Engineer: The target is a dinitrogenase iron-molybdenum cofactor biosynthesis domain-containing protein from the TACK group.

Target sequence: MEKRLTRIAVATVRDRGLEDIVSPEFGHSRTFTIIDIENGEVKNVEVLENPARNIAHGRGPIIGKSLADKGVEIVFTSGVGPGASAILEQLGVKIVTTKAGQKVEDVLREYKLVKQV

Starting minibinder: SVENMTPEQREALRKELQSFVKDQMKMGKDLRKKYPKESAKKYYDGMEETLKKMEEILKKPLSIEEAKEALEMYIKANKNLLNILIEISK

Folding the sequences together gives this model.
Amino acid sequence: MEKRLTRIAVATVRDRGLEDIVSPEFGHSRTFTIIDIENGEVKNVEVLENPARNIAHGRGPIIGKSLADKGVEIVFTSGVGPGASAILEQLGVKIVTTKAGQKVEDVLREYKLVKQV
Amino acid sequence: SVENMTPEQREALRKELQSFVKDQMKMGKDLRKKYPKESAKKYYDGMEETLKKMEEILKKPLSIEEAKEALEMYIKANKNLLNILIEISK
Repeated sequence: MEKRLTRIAVATVRDRGLEDIVSPEFGHSRTFTIIDIENGEVKNVEVLENPARNIAHGRGPIIGKSLADKGVEIVFTSGVGPGASAILEQLGVKIVTTKAGQKVEDVLREYKLVKQV
Repeated sequence: SVENMTPEQREALRKELQSFVKDQMKMGKDLRKKYPKESAKKYYDGMEETLKKMEEILKKPLSIEEAKEALEMYIKANKNLLNILIEISK
């Protein structure tokens, strides 16, 4: 029995949950798809609208704090600028770079977050 | 990396950072006025000081070394904003 819940976020383009795709950008993604994983199984999927959507600058601190406040441990994204990278590092949120356009569910399998067949 | 930036790329960076400084100076002042929390004072002050130094460096085309310095200040300004957000949310 796996013993703890892991919460991750994927920078995504829509509100399609596991069927969504990785955004080409972190700070300007439309959404973040927040996924709870326990024992190699998805336990919850929540789609968060980008909390910095209405500002031109200072997105990294706002997004980073929002994700950290939700208990996100790992962010999967296609790229992240030096400001946002520094913010996530300070918050103890791990960054994993993945390919834009990749399906969320395929990211979960690629990084062995869900049980293999 | 900064070391490989062309003069044209450094000029684009300069313009983007000028926009960042202008926007963040306003944001910092607005946040301080609305949330004048003593525990955030050092981060408000640090953000303002960093943005003023950036503004000065950005007045002229950036050498490679100045582009590196400006990006370090960009990171520092972002870290101050994060700490402000943390303090005012307590």

Analyst: All structures and changes in binding here are computed, not measured.

Engineer: The first candidate changes the binder's Tyr74 to Gln. The tyrosine lies against target Gly83. Is binding preserved?

Analyst: No, predicted binding is reduced, and the binder has no reliable placement. Glycine leaves an exposed patch of backbone, which a flat ring probably covers better than a flexible amide. The starting design remains the running best.

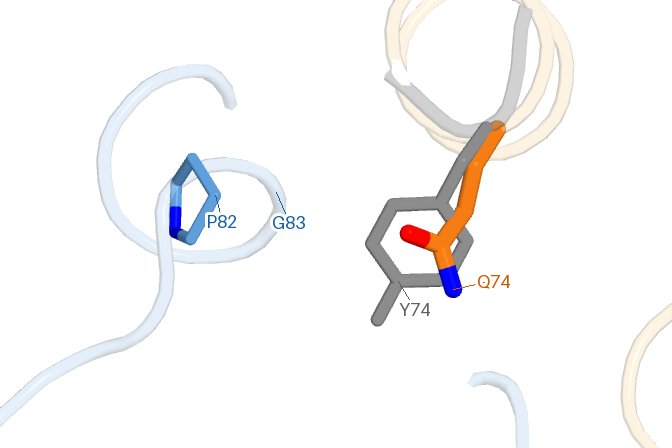
Tyr74 to Gln near target Pro82 and Gly83, with the old side chain gray, the new one orange and target residues blue. The close-ups each come from a single predicted structure, whose polar contacts are dashed; the text goes by what most predictions agree on, which may be fewer bonds.

Engineer: Binder Lys79 only grazes target Ala86, Ile87 and Gln90. Is the binder worse after Lys79 to Leu?

Analyst: Yes, it is predicted to bind far worse, with no dependable pose. Such faint contacts don't explain so large a loss.

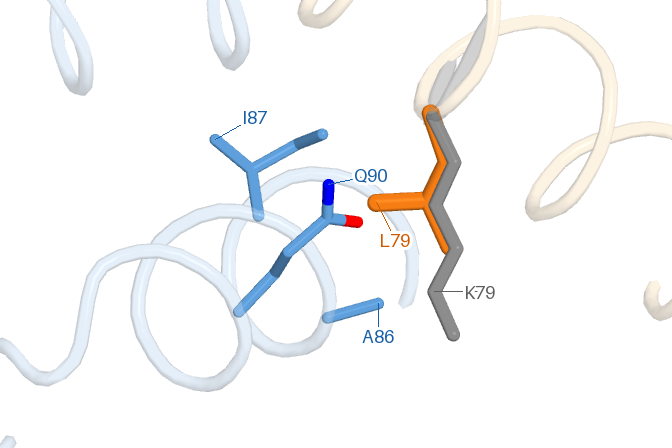
Lys79 to Leu, overlaid on the earlier pose, beside target Ala86, Ile87 and Gln90.

Engineer: Binder Asn78 nestles against target Pro61 and Ile87. What happens with Asn78 to Lys?

Analyst: Predicted binding deteriorates sharply, and the pose becomes uncertain. A long, charged side chain may not fit between those nonpolar residues.

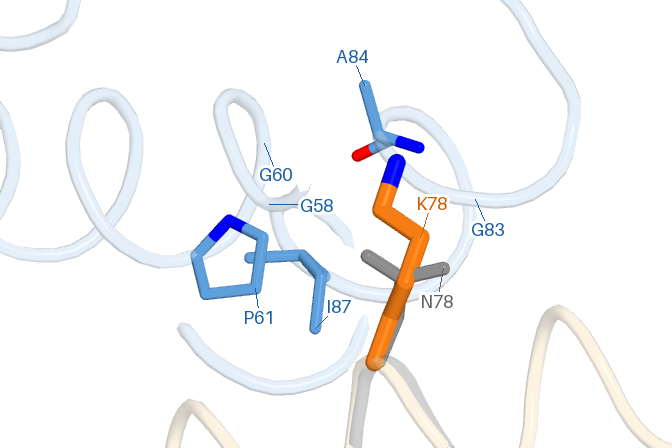
Asn78 to Lys, overlaid on the earlier pose, near target Pro61 and Ile87.

Engineer: In the binder's first helix, Phe20 rests on His57 in a target loop. What consequence does Phe20 to Leu have?

Analyst: Modelled binding becomes much weaker, without a convincing arrangement. Leucine is hydrophobic too, so the histidine probably needs the broad aromatic face.

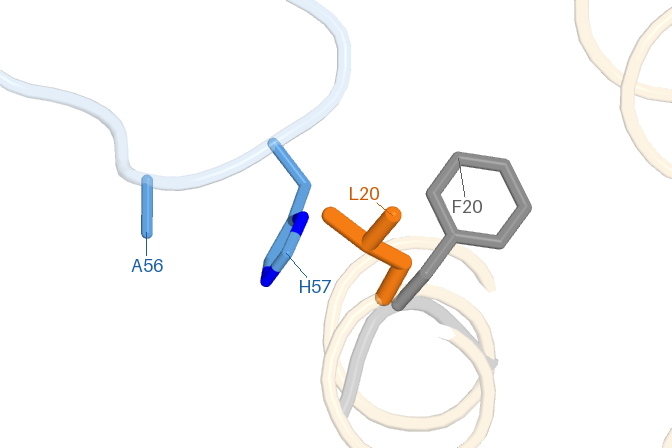
Phe20 to Leu, overlaid on the earlier pose, by target Ala56 and His57.

Engineer: Leu82, in the binder's third helix, meets target Ile87, Gln90 and Leu91. Does binding survive Leu82 to Ile?

Analyst: No, it is greatly reduced in the prediction, and no clear pose emerges. Isoleucine has the same volume but branches nearer the backbone, suggesting that shape matters here.

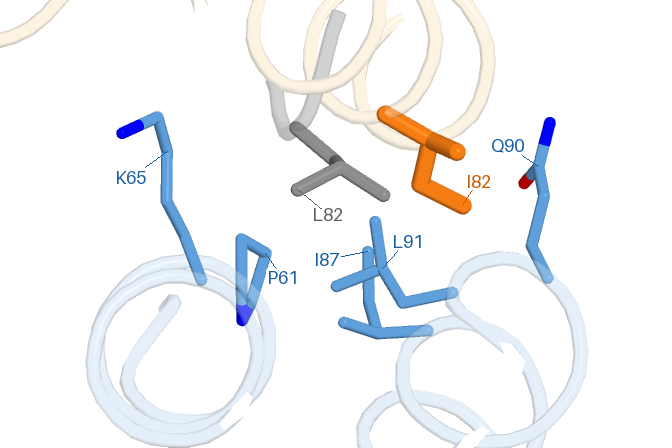
Leu82 to Ile near target Ile87, Gln90 and Leu91.

Engineer: Next come Ser19 to Thr and Ile86 to Asp together. The binder's serine hydrogen-bonds to target His57, and its isoleucine leans on target Lys65. Is this a worse binder?

Analyst: Yes, far worse by prediction, with its placement unresolved. Threonine might crowd the histidine, or aspartate might sacrifice nonpolar contact with the lysine's stem. Neither can be blamed separately.

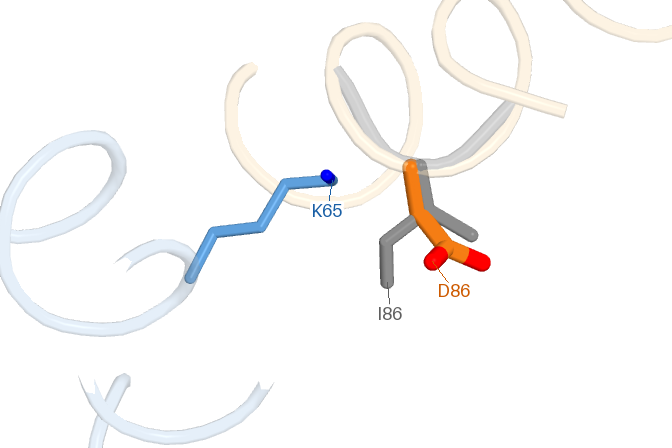
Ile86 to Asp, overlaid on the earlier pose, beside target Lys65.

Engineer: Back at binder Leu82, against target Ile87, Gln90 and Leu91, what happens with Leu82 to Phe?

Analyst: Binding is expected to deteriorate badly, and the complex is poorly defined. The ring is probably too bulky for a space that suits leucine.

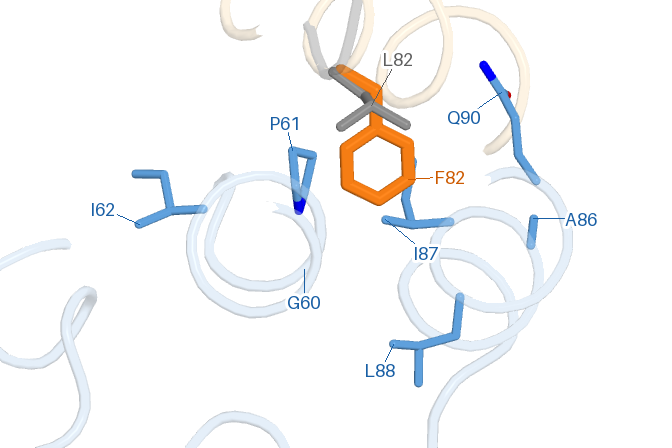
Leu82 to Phe, overlaid on the earlier pose, near target Pro61, Ile87 and Gln90.

Engineer: What follows from Ala12 to Glu with Asn78 to Trp? Binder Ala12 has no lasting target contact, while Asn78 touches target Pro61 and Ile87.

Analyst: Computed binding becomes much weaker, with no trustworthy pose. Crowding by tryptophan would fit the lysine result, though the glutamate may contribute.

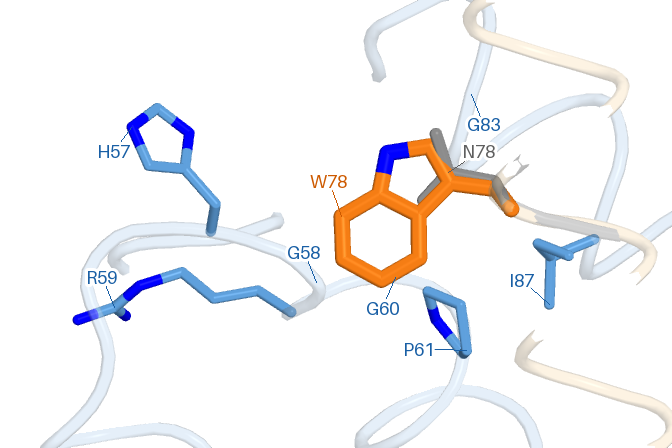
Asn78 to Trp, overlaid on the earlier pose, near target Gly58, Pro61 and Ile87.

Engineer: Is binding preserved with Leu82 to Arg, at that same binder position facing target Ile87, Gln90 and Leu91?

Analyst: No, predicted binding falls steeply, and the binder finds no settled position. Arginine brings charge to a largely greasy patch. With isoleucine and phenylalanine, it suggests a need for both leucine's shape and its hydrophobicity.

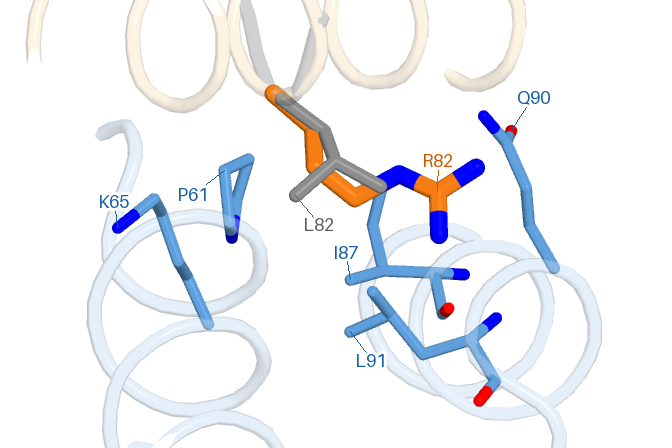
Leu82 to Arg, overlaid on the earlier pose, near target Ile87, Gln90 and Leu91.

Engineer: Near the binder's end, Ser89 hydrogen-bonds to target Lys65. Is the binder worse after Ser89 to Asp?

Analyst: No, it is predicted to bind far better. Asp89 lies against Lys65 and forms a salt bridge with it. That attraction apparently outweighs the like charge of target Asp69 nearby. This candidate becomes the running best.

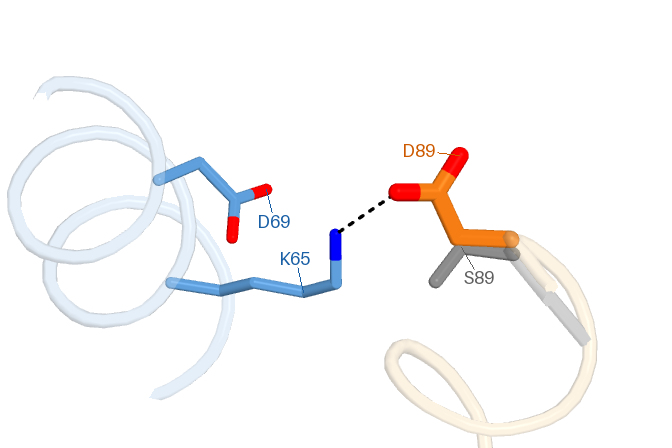
Ser89 to Asp with target Lys65 and Asp69.

Engineer: Binder Leu85 sits against target Pro61, Ile62 and Lys65. What happens when the running best carries Leu85 to Asp?

Analyst: Modelled binding deteriorates severely, leaving the pose in doubt. Although the lysine is close, this position probably needs to cover nonpolar surface, where burying a carboxylate is costly.

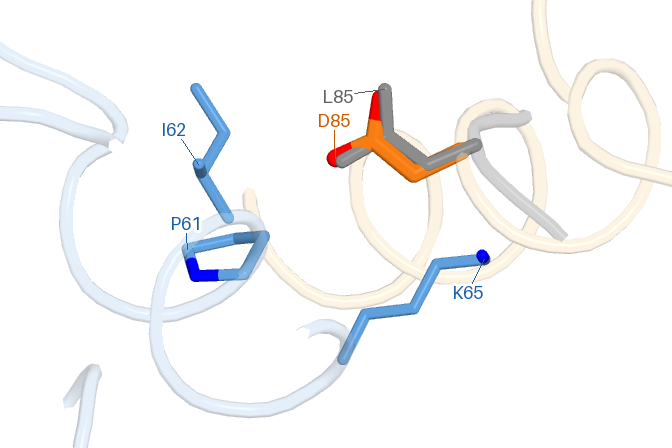
Leu85 to Asp, overlaid on the earlier pose, by target Pro61, Ile62 and Lys65.

Engineer: Binder Leu81 contacts target Gly58 and Pro61. What consequence does Leu81 to Phe have?

Analyst: Predicted binding becomes stronger. Phe81 keeps those contacts and also reaches target Ile62, so the ring probably fills space that leucine leaves open. It joins Asp89 in the running best.

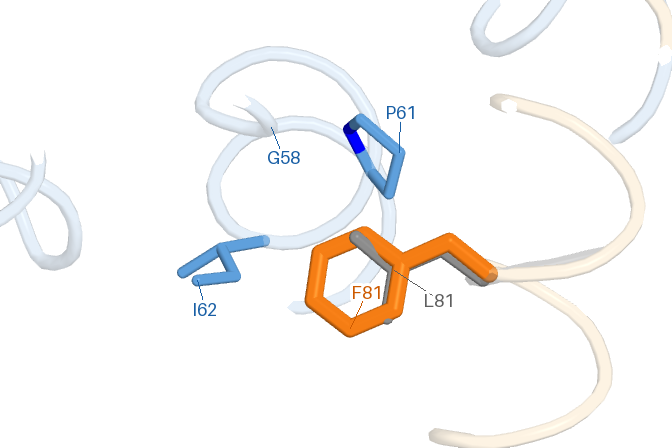
Leu81 to Phe with target Gly58, Pro61 and Ile62.

Engineer: Ala70, in the binder's third helix, makes no consistent target contact. Is binding preserved with Ala70 to Leu?

Analyst: No, it is predicted to drop heavily. Leu70 doesn't engage the target either, yet binder Ser19 loses its hydrogen bond to target His57, and binder Gln24 stops resting on that histidine. The extra bulk may shift the binder's helices.

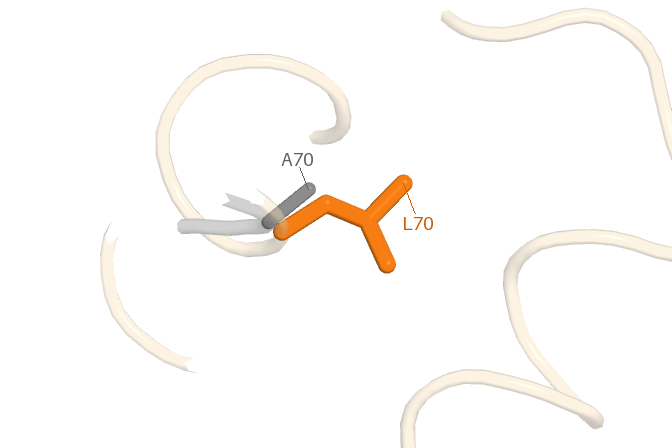
Ala70 to Leu, with no target residue close enough to draw.

Engineer: Now take Gln24 to Met with Asn78 to Asp. The binder's glutamine touches target His57, and its asparagine touches target Pro61 and Ile87. Is this worse than the running best?

Analyst: No, the prediction is better binding. Met24 contacts both His57 and target Gly58, while Asp78 keeps asparagine's partners. Methionine may cover the loop more fully, and aspartate retains asparagine's size, but the credit can't be divided. Both enter the running best.

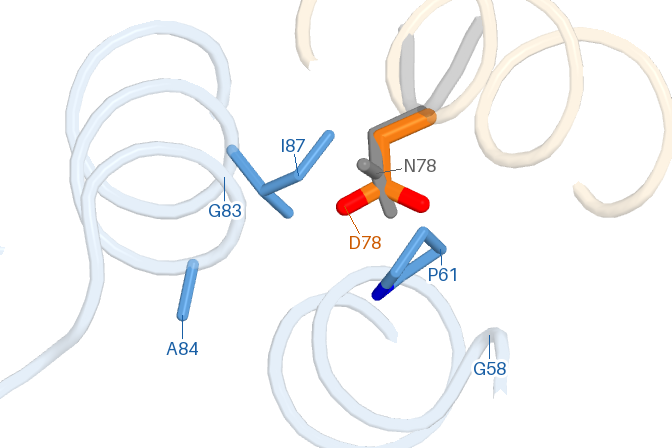
Asn78 to Asp near target Gly58, Pro61 and Ile87.

Engineer: With binder Asp78 now against target Pro61 and Ile87, what happens on changing Asp78 to Ser?

Analyst: Computed binding deteriorates greatly, and the placement is no longer reliable. Serine may be too short to fill the gap. Given lysine and tryptophan, the site seems to favor an intermediate size.

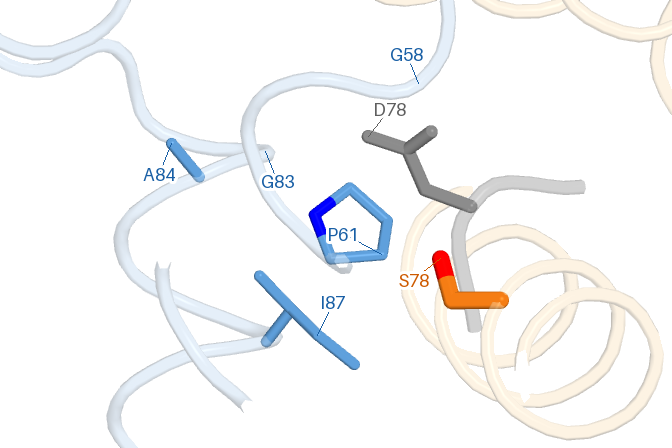
Asp78 to Ser near target Pro61, Ala84 and Ile87.

Engineer: What about Asp78 to Asn with Phe81 to Tyr? The binder's aspartate meets target Pro61 and Ile87, and its phenylalanine meets target Gly58, Pro61 and Ile62.

Analyst: Predicted binding becomes weaker. Both replacements keep the same partners, so the contacts don't explain it. Losing the charge or adding a hydroxyl near nonpolar surface could be responsible.

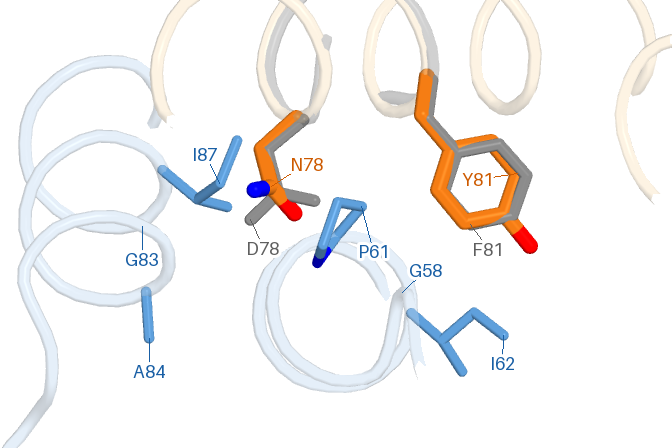
Asp78 to Asn and Phe81 to Tyr near target Gly58, Pro61, Ile62 and Ile87.

Engineer: Binder Glu16 just brushes target His57. Is binding preserved with Glu16 to Gln?

Analyst: Yes, essentially preserved in the prediction. Gln16 touches the histidine just as lightly, so the charge seems unimportant. The running best keeps Glu16.

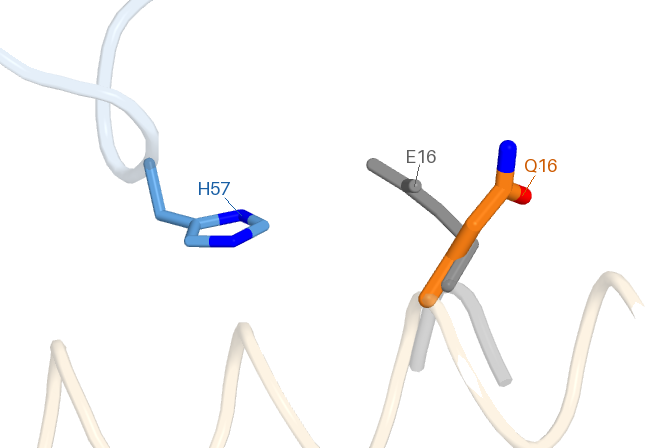
Glu16 to Gln beside target His57.

Engineer: Is the binder worse after Leu85 to Ala, replacing its leucine against target Pro61, Ile62 and Lys65?

Analyst: Yes, it is expected to bind far worse, with no well-defined pose. Alanine adds no charge, so together with aspartate it points to a need for leucine's nonpolar bulk.

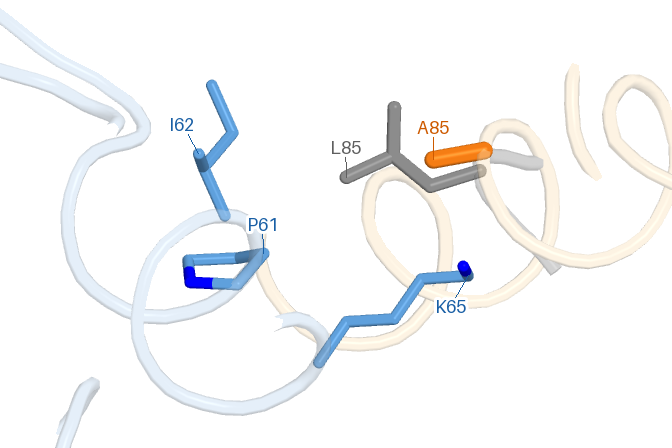
Leu85 to Ala, overlaid on the earlier pose, by target Pro61, Ile62 and Lys65.

Engineer: What happens with Glu16 to Trp and Tyr74 to His? The binder's glutamate skims target His57, and its tyrosine covers target Gly83.

Analyst: Predicted binding stays about level. Trp16 settles against His57, and binder Phe20 gains a hydrogen bond to that residue involving the backbone, but binder His74 hardly reaches Gly83. A gain and a loss may cancel, though neither substitution is seen alone. The running best stands.

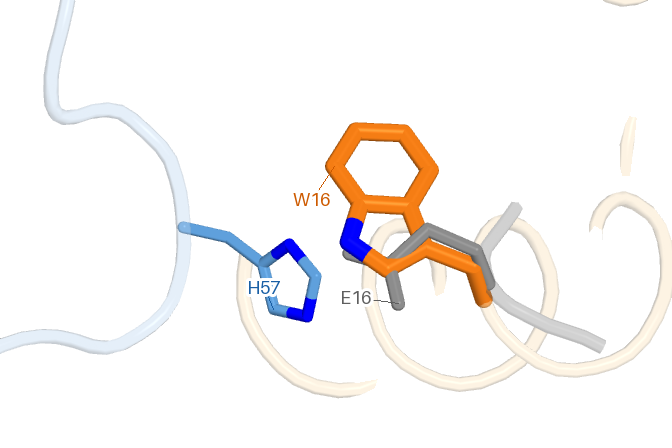
Glu16 to Trp beside target His57.

Engineer: Which design is best overall?

Analyst: The one carrying Gln24 to Met, Asn78 to Asp, Leu81 to Phe and Ser89 to Asp. It is predicted to bind far better than the start, with a confidently modelled interface.

Final sequence: SVENMTPEQREALRKELQSFVKDMMKMGKDLRKKYPKESAKKYYDGMEETLKKMEEILKKPLSIEEAKEALEMYIKADKNFLNILIEIDK

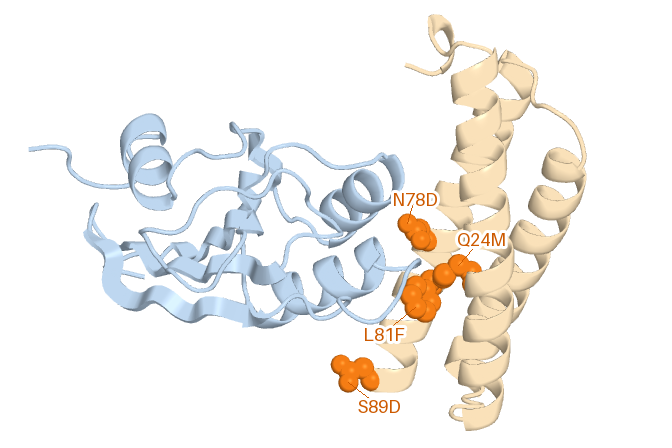
The whole final complex, with the target pale blue, the binder pale orange and side chains that differ from the start as orange spheres.

Engineer: What does this target want from a binder?

Analyst: The predictions favor a first helix that surrounds target His57 with Ser19, an aromatic Phe20, Asp23 and Met24, while Met27 touches target Ile55.

On the binder's third helix, they favor Phe81 over target Gly58, Pro61 and Ile62, and leucines at 82 and 85 on the nonpolar patches around target Ile87 and Pro61. Position 78 suits a compact aspartate or asparagine. Tyr74 and Ile75 cover target Gly83 and Pro82, and Asn83 hydrogen-bonds to target Gln90. Target Lys65 is best met by Ile86 alongside it and a negative charge at 89, the source of the clearest gain.

The predictions argue against charging or reshaping those leucines, going much larger or smaller at 78, and removing the rings at 20 and 74. Binder position 16 appears tolerant, but little contact is no guarantee of freedom, since leucine at either 70 or 79 is predicted to be very costly.